Designing a minibinder against a Roseateles PEP-CTERM protein

The target, a PEP-CTERM sorting domain-containing protein from Roseateles: MKFKTLSSLSSLFMLGWLAVLGPANASPITYEFSGVVASDTAERGWQQFTGSFSFDSVALDAIADPSTAAYAHAGAPWGMSVSFDGGPALLLDSSFNMLVSNDLQGADQWGALAQNGSGSEVFSLSLIDVSASVFDSDALPLGGLTLGNFSFNSFRYESADAELQGQLGSLYCVAGCEAQPPVPVPEPGSLALVAAGLVAMLLRRQGSGR

The starting binder, 72 residues long: MRRAFSRIDYRQARRELDEIYDKYLDGEYDSEEEMREAFHDLIKEAAKKNSDEVFAAFLEAYRDLMLDLLRQ

Predicted starting complex, target first:
């Protein structure tokens, strides 16, 4: 029986870290955005949208890819709110997940995907720079999302009977971007060493119990 | 600001990426790293052989697949 790779152990270790440290101190970052509808398969007549999203500035990367990170959020205070043409807000805060790619085949990207509690409504934003000149890493871009730096921007809204697409006209941070860049968490070297040692000893002695 | 890419290009890109993920679930790759390399190769070919609009569609489709997997 072979263990897959060191990255598998690193992923397990990272999950163990989250369990040991508990929830990080939440530090919300909020952006506001607006844009226009370019296509609408349901012919709802919506022409414009405005909205906001909030995310945790200390969220952890959930995937093991050197060029791409993903950051998951569920429930308040995180998520997205969108209004079409000044209508009632769509609350898309059941799941709000972001992805950042740095130099993925020559492109940088940031994207977000938000959905409501039933998953019946999905709203996504996409920013792509095909010259890979926006990001230095796949870390959360806390204050660095500026529409003019990207070669592409788009939104998509999907429901059971509608698919809308179009572009952002504005995107700007309204809260939290200057207050707390990701502070390097002091490494709890002793805790990390103890946790790593315990995992290694369990793996050597008995194989997987869990 | 650039326009959104076509839904046809996005849906095609999504189908090609989903096929790679399905092969991984069927055990056709030895590791998650091999699957990831296949995703990157597909995106590389899209960047080389297509307009920037089609390449952007592949990047968005890749993003959506990764975020869908995170939601599970």
């Amino acid at each position: 029986m072979k263990f897959k790779t060191l990255s598998s152990l690193s992923s397990l270790f990272m999950l163990g870290w989250l369990a040991v440290l508990g929830p990080a101190n939440a530090s919300p970052i909020t952006y506001e955005f607006s844009g226009v509808v370019a296509s609408d398969t349901a012919e709802r007549g919506w022409q414009q949208f405005t909205g906001s999203f909030s995310f945790d500035s200390v969220a952890l990367d959930a995937i093991a890819d050197p060029s791409t990170a993903a950051y998951a959020h569920a429930g308040a205070p995180w998520g997205m709110s969108v209004s079409f043409d000044g209508g009632p807000a769509l609350l898309l805060d059941s799941s709000f997940n972001m992805l950042v790619s740095n130099d993925l085949q020559g492109a940088d990207q940031w994207g977000a995907l938000a959905q409501n509690g039933s998953g019946s409504e999905v709203f996504s934003l996409s920013l792509i720079d095909v010259s890979a000149s926006v990001f230095d890493s796949d870390a959360l871009p806390l204050g660095g999302l500026t529409l003019g730096n990207f070669s592409f921007n788009s939104f998509r809204y999907e429901s059971a009977d509608a698919e809308l697409q179009g572009q952002l006209g504005s995107l700007y941070c309204v809260a939290g971007c200057e207050a707390q860049p990701p502070v390097p968490v002091p490494e709890p070297g002793s805790l990390a060493l103890v946790a790593a040692g315990l995992v290694a000893m369990l793996l050597r002695r008995q194989g997987s119990g869990r | 600001m650039r326009r959104a890419f076509s839904r046809i290009d996005y849906r095609q890109a999504r189908r090609e990426l989903d096929e790679i993920y399905d092969k991984y679930l069927d055990g056709e790759y030895d590791s998650e790293e091999e699957m990831r390399e296949a995703f990157h190769d597909l995106i590389k070919e899209a960047a080389k052989k297509n307009s920037d609009e089609v390449f952007a569609a592949f990047l968005e489709a890749y993003r959506d697949l990764m975020l869908d997997l995170l939601r599970q």

The site consisted mostly of target β-strands, with hydrophobic Leu99, Leu104, Ile128 and Phe152 among polar residues and the charged Arg156 and Glu163. The binder laid its third helix across these strands. Its second helix met target Asp65 and Gln105, its first helix reached target Arg156 and Glu163, and its N-terminal loop rested near target Phe152.

Every structure here, and every gain, loss or neutral effect, was a computational estimate rather than a measurement. Each candidate was made by mutating the incumbent, the best binder up to that point.

Candidate 1. With p.Asp30Tyr, p.Glu60Gln, p.Leu67Tyr and p.Arg71His on the binder, predicted binding fell sharply against the starting design. In helix 3, Glu60 had formed a salt bridge with target Arg156, and Leu67 had rested on target Asn97, Met98 and Leu99. Removing the charge or enlarging the leucine may have hurt, but the candidate could not be placed reliably, so its contacts were unknown.

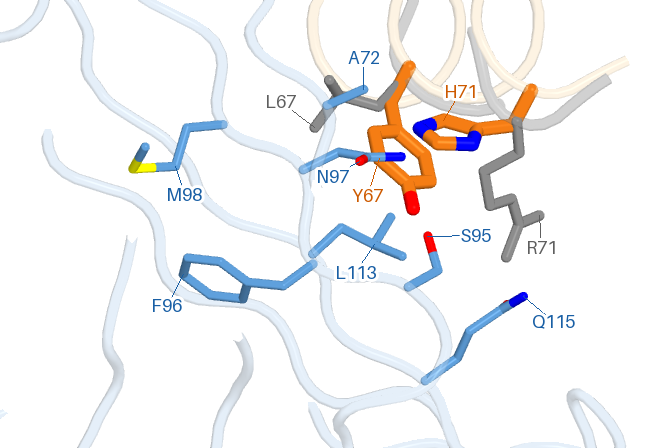
Mutations p.Leu67Tyr and p.Arg71His are overlaid on the earlier pose near target Asn97, Met98 and Gln115, with old side chains gray, new ones orange and target residues blue. Dashes in these pictures mark polar contacts in a single prediction; the discussion ignores those that don't recur across predictions.

Candidate 2. Swapped into the incumbent, p.Arg2Ala and p.Leu70Glu impaired modelled binding. Alanine gave up the N-terminal arginine's contacts with target Ser151 and Phe152. Late in helix 3, Glu70 kept target Ala70 but traded Ala72 and Asn97 for Ala62 and Ile63, largely nonpolar company that probably suited a carboxylate poorly.

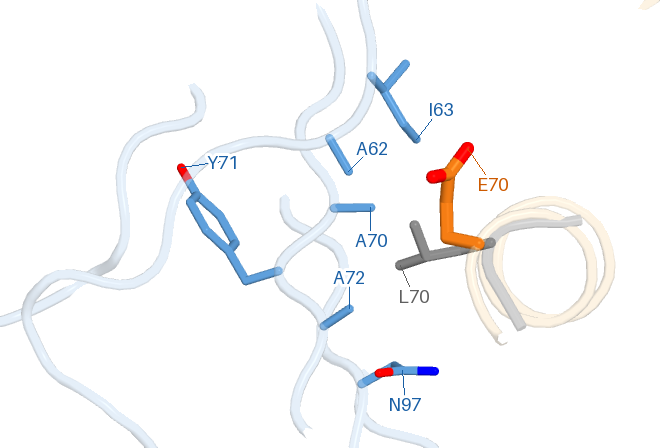
Mutation p.Leu70Glu is shown with target Ala62, Ile63, Ala70, Ala72 and Asn97.

Candidate 3. Judged against the incumbent, the variant with p.Arg2Ser and p.Glu60Gln had a looser predicted hold. Ser2 gained hydrogen bonds to target Phe150, Asn153 and Gln167. Neutral Gln60 kept the hydrogen bond to target Ser154 but lost the salt bridge to Arg156, and binder Arg7 lost its bridge to target Glu163. The missing charge pairs may have outweighed the new bonds.

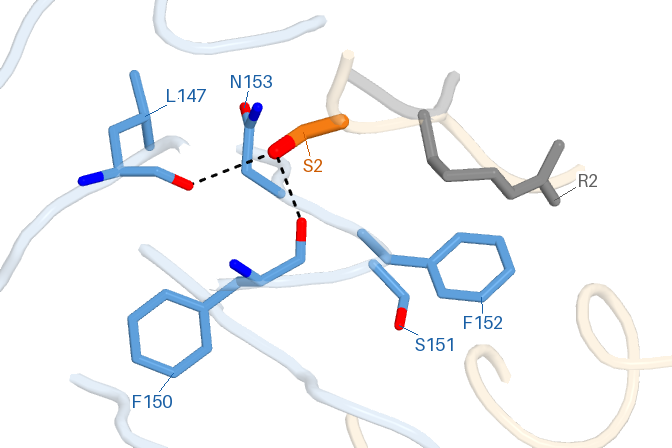
Mutation p.Arg2Ser is shown with target Phe150, Ser151, Phe152 and Asn153.

Candidate 4. According to the prediction, p.Arg2Pro and p.Ala4Met made the binder better at holding the target. In the N-terminal loop, Ala4 had only grazed the surface, whereas the longer Met4 settled against target Ala38, Gly166 and Gln167. The backbones of binder Pro2 and Arg3 both bonded to target Gln167. Added packing and a loop stiffened by proline were both plausible causes, and the two mutations were carried forward.

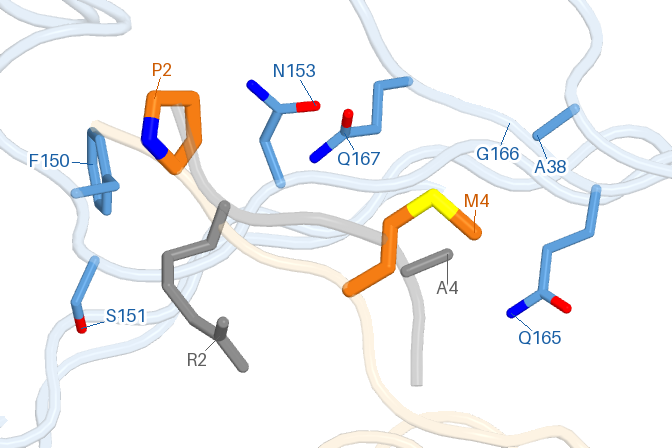
Mutations p.Ala4Met and p.Arg2Pro are shown with target Ala38, Gly166 and Gln167.

Candidate 5. Introducing p.Arg3Phe, p.His40Leu, p.Glu53Asn and p.Leu59Tyr greatly decreased computed affinity. In helix 2, Leu40 could not keep histidine's hydrogen bond to target Asp65. In helix 3, Asn53 let go of target Phe152, while Tyr59 bonded to the backbone of target Leu104. Phe3 lay against target Gln167 without the earlier backbone bond, and binder Met4 lost its contact there. No single loss could be blamed.

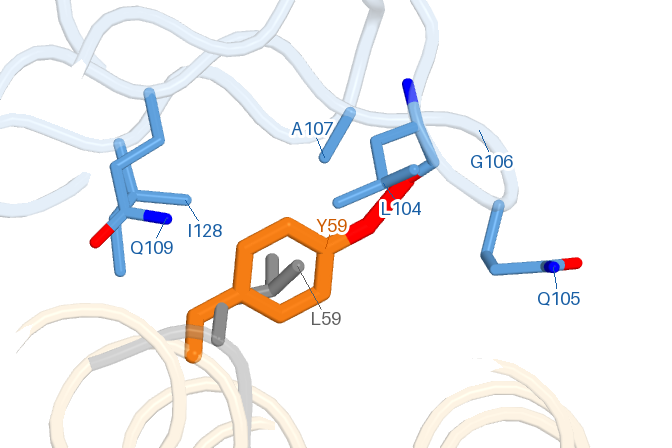
Mutation p.Leu59Tyr is shown with target Leu104, Ala107, Gln109 and Ile128.

Candidate 6. With p.Phe55Arg and p.Asp64Glu in helix 3, predicted binding went down. Phe55 had covered target Gln105, Ala107 and Val130, and arginine replaced that packing with hydrogen bonds to the target backbone. Glu64 kept the salt bridge to target Arg156 and added a bond to Ser124. These gains apparently did not repay the losses, which included binder His40's bond to target Asp65.

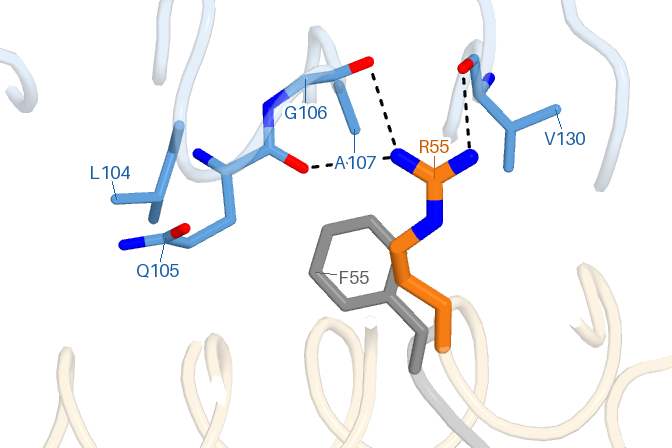
Mutation p.Phe55Arg is shown with target Gln105, Gly106, Ala107 and Val130.

Candidate 7. Placed in the incumbent, p.Pro2Leu, p.Arg36Lys, p.Phe55Leu and p.Glu60Asp impaired modelled binding. Leu2 lost the backbone bond to target Gln167, Lys36 in helix 2 lost the bond to target Ala64, and Leu55 scarcely reached target Gln105. Asp60 still paired with target Arg156 but no longer bonded to Ser154. Several small losses may have added up.

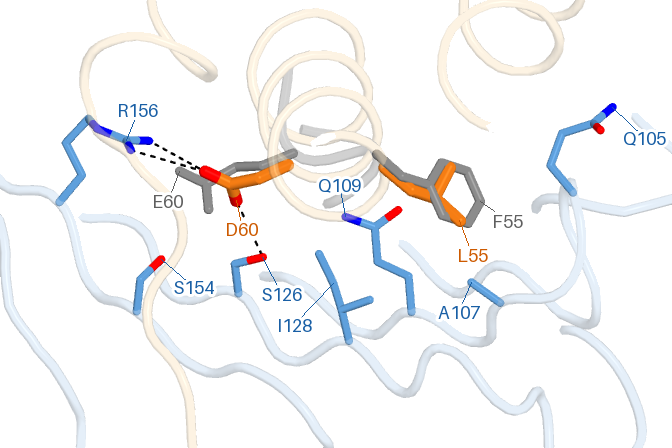
Mutations p.Glu60Asp and p.Phe55Leu are shown with target Gln105, Ser126, Ser154 and Arg156.

Candidate 8. The variant with p.Pro2Arg, p.Met4Phe, p.Gln12Arg and p.Leu59Pro had a far looser predicted hold than the incumbent. No dependable binding arrangement emerged. Leu59 had sat within helix 3 against target Leu104, Ala107 and Ile128. Proline lacks the amide hydrogen that a helix needs, which made it a reasonable but unproven suspect.

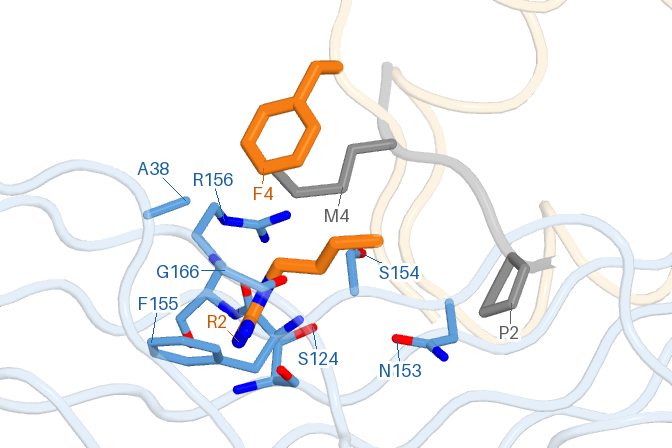
Mutations p.Met4Phe and p.Pro2Arg are overlaid on the earlier pose near target Ala38, Asn153, Ser154 and Gly166.

Candidate 9. According to the prediction, p.Phe55Leu and p.Leu59Tyr made the binder no better or worse at holding the target. Leu55 had no lasting contact, but Tyr59 kept leucine's packing and added hydrogen bonds to the backbones of target Leu104 and Gln105. A gain one helical turn away may have offset the lost ring, or both changes may have mattered little. The incumbent stayed.

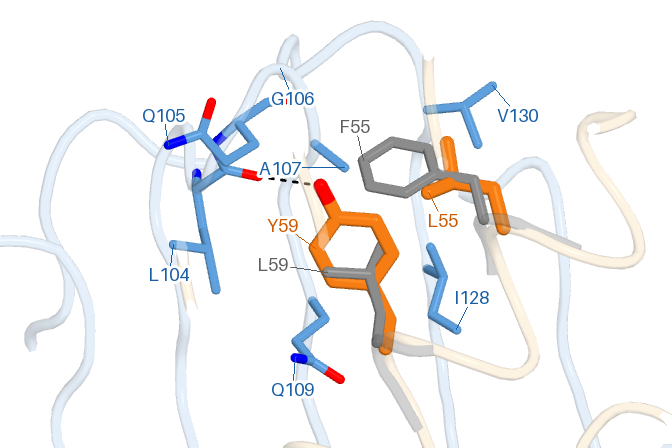
Mutations p.Leu59Tyr and p.Phe55Leu are shown with target Leu104, Gln105, Ile128 and Val130.

Candidate 10. Introducing p.Met1His, p.Arg3Lys, p.His40Gln and p.Ala47Arg increased computed affinity. In helix 2, Ala47 had hardly reached the target, whereas Arg47 bonded to the backbones of target Gln105, Gly106 and Val130. Arginine's length and multiple donors probably suited these loop carbonyls. Lys3 added main-chain bonds with target Ser151 and Asn153, Gln40 bonded to target Gln105 in place of Asp65, and His1 made no stable contact. All four were carried forward, their separate contributions unresolved.

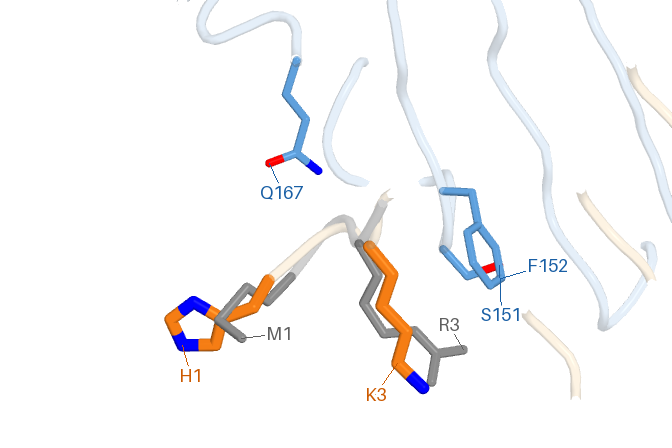
Mutations p.Arg3Lys and p.Met1His are shown with target Ser151, Phe152 and Gln167.

Candidate 11. With p.Met4Leu, p.Ser6Ala, p.Leu59Tyr and p.Asp68Glu on the binder, predicted binding went down. Branched Leu4 gained target Ser154 but lost Ala38, while binder Ala6 and Glu68 only brushed the surface. Tyr59 again bonded to target Leu104 but lost the backbone bond to Gln109, as in candidate 5 and unlike candidate 9. That loss may have contributed, as may the broken salt bridge between binder Glu60 and target Arg156.

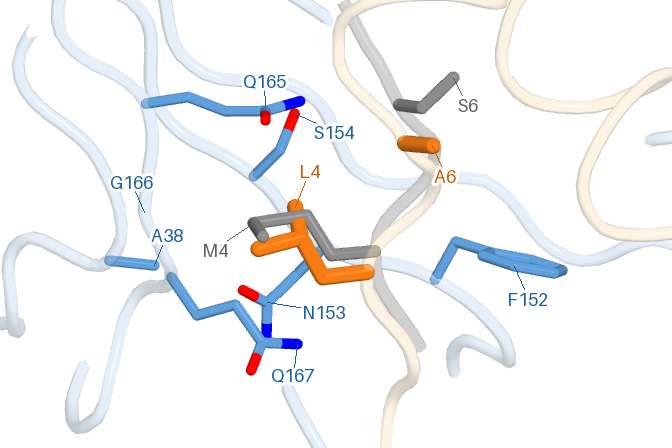
Mutations p.Met4Leu and p.Ser6Ala are shown with target Ala38, Ser154, Gln165 and Gln167.

Candidate 12. Swapped into the incumbent, p.Phe55Tyr and p.Tyr62Gln impaired modelled binding. Both new helix 3 side chains bonded to target Gln105, but binder Gln40 lost its own bond there, and position 62 no longer lay against target Leu104. The binder also shifted, and its Arg7 lost the salt bridge to target Glu163. Trading aromatic packing for polar contacts seemed a poor exchange here.

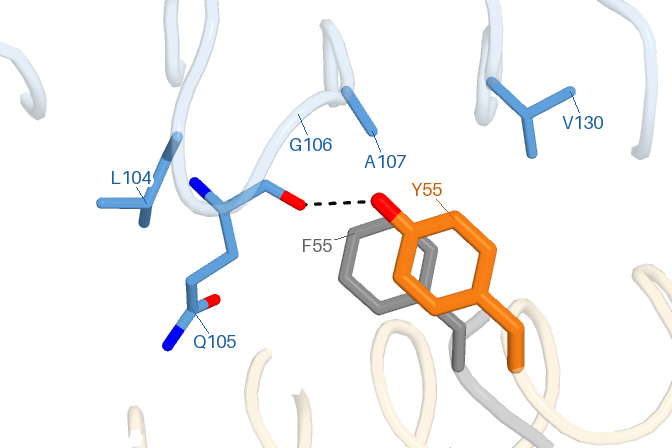
Mutation p.Phe55Tyr is shown with target Leu104, Gln105, Ala107 and Val130.

Candidate 13. Judged against the incumbent, the variant with p.Phe5Val and p.Arg63Lys had a firmer predicted hold. In helix 3, Arg63 had placed its positive charge close to target Arg156. Lys63 avoided that approach and added hydrogen bonds to target Ala112 and Ser126, although binder Glu60 lost its bonds to target Ser126 and Ser154. In the N-terminal loop, Val5 kept a backbone bond to target Gln165 and gained one to Ser154. Reduced repulsion or a better-seated loop could have explained the gain, and both mutations were carried forward.

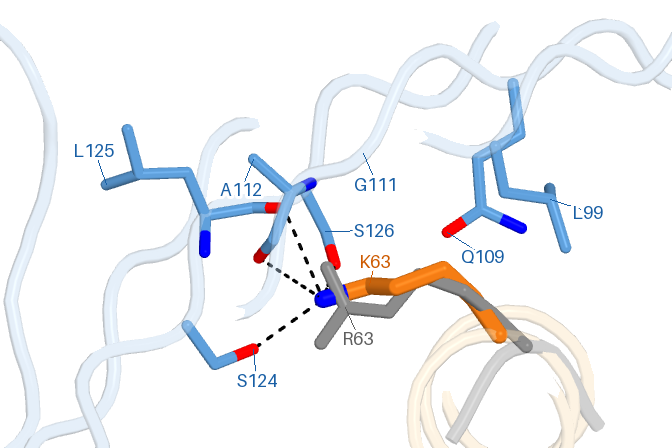
Mutation p.Arg63Lys is shown with target Leu99, Ala112, Ser124, Leu125 and Ser126.

Candidate 14. According to the prediction, p.Lys44Gln and p.Asp64Ser left the binder about as good at holding the target. In helix 2, Gln44 rested on target Gln105 as lysine had. Ser64 lost the bond to target Ser124 and the salt bridge to Arg156, perhaps tolerably because binder Glu60 also paired with that arginine. Neither mutation was kept.

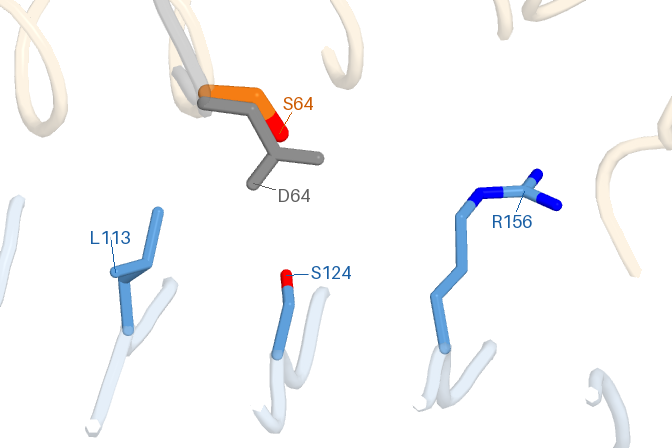
Mutation p.Asp64Ser is shown with target Leu113, Ser124 and Arg156.

Candidate 15. Introducing p.Leu25Ile and p.Ile43Val left computed affinity essentially unchanged. Position 25, in helix 1, had no steady target contact either way. In helix 2, the shorter Val43 drew back from target Gln105, Gln40 switched its bond to target Asp65, and Arg47 lost target Gly106. This region appeared to tolerate some rearrangement, and the incumbent stayed.

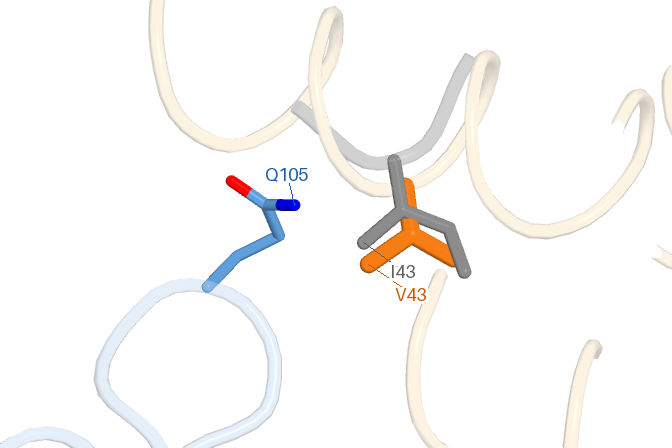
Mutation p.Ile43Val is shown with target Gln105.

Candidate 16. With p.Met35Ala and p.Arg71Ala on the binder, predicted binding was flat. Position 35, in helix 2, stayed out of the interface. Near the C-terminus, Ala71 gave up arginine's packing against target Ser95 and its hydrogen bond to Gln115, suggesting that these contacts were worth little. Neither mutation was kept.

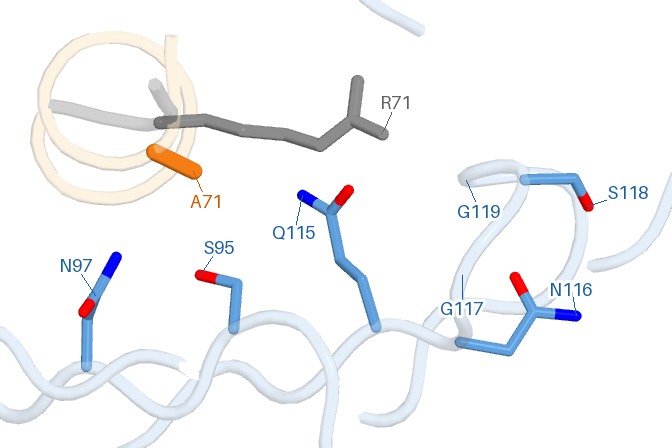
Mutation p.Arg71Ala is shown with target Ser95, Asn97 and Gln115.

The best design overall was candidate 13, predicted to bind far better than the start. It carried p.Met1His, p.Arg2Pro, p.Arg3Lys, p.Ala4Met, p.Phe5Val, p.His40Gln, p.Ala47Arg and p.Arg63Lys, and its interface was modelled with confidence.

Its sequence: HPKMVSRIDYRQARRELDEIYDKYLDGEYDSEEEMREAFQDLIKEARKKNSDEVFAAFLEAYKDLMLDLLRQ

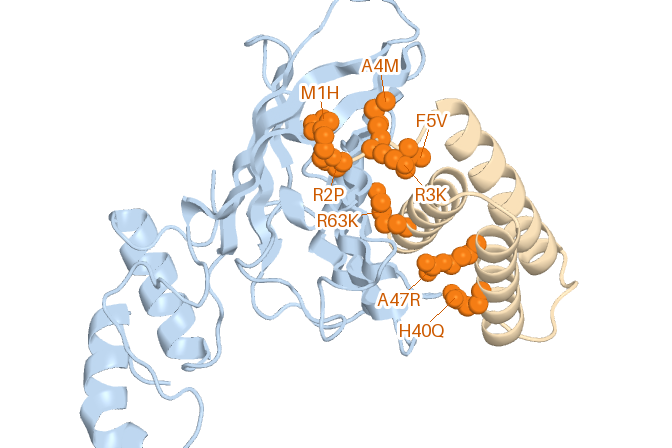
The final complex is shown with the target pale blue, the binder pale orange and side chains that differ from the start as orange spheres.

Against this target, the predictions favored an N-terminal loop whose backbone bonded to target Ser151, Asn153, Ser154, Gln165 and Gln167. Binder Pro2, Lys3, Met4 and Val5 formed that loop, with methionine's long nonpolar side chain reaching target Ala38. In helix 2, they favored hydrogen-bond donors, Gln40 and Arg47, facing the target loop around Gln105. Helix 3 supplied hydrophobic and aromatic packing through Phe55, Ala56, Leu59, Tyr62, Met66, Leu67 and Leu70. The favored charges were Glu60 opposite target Arg156, lysine rather than arginine at binder position 63, and Arg7 and Arg11 opposite target Glu163. Binder positions 43, 44, 64 and 71 appeared more forgiving.

The predictions disfavored candidates that put proline within helix 3, neutralized or shortened Glu60, or made binder positions 55, 62 or 70 more polar, even when new hydrogen bonds formed. Because every candidate combined mutations, each of these preferences remained an inference.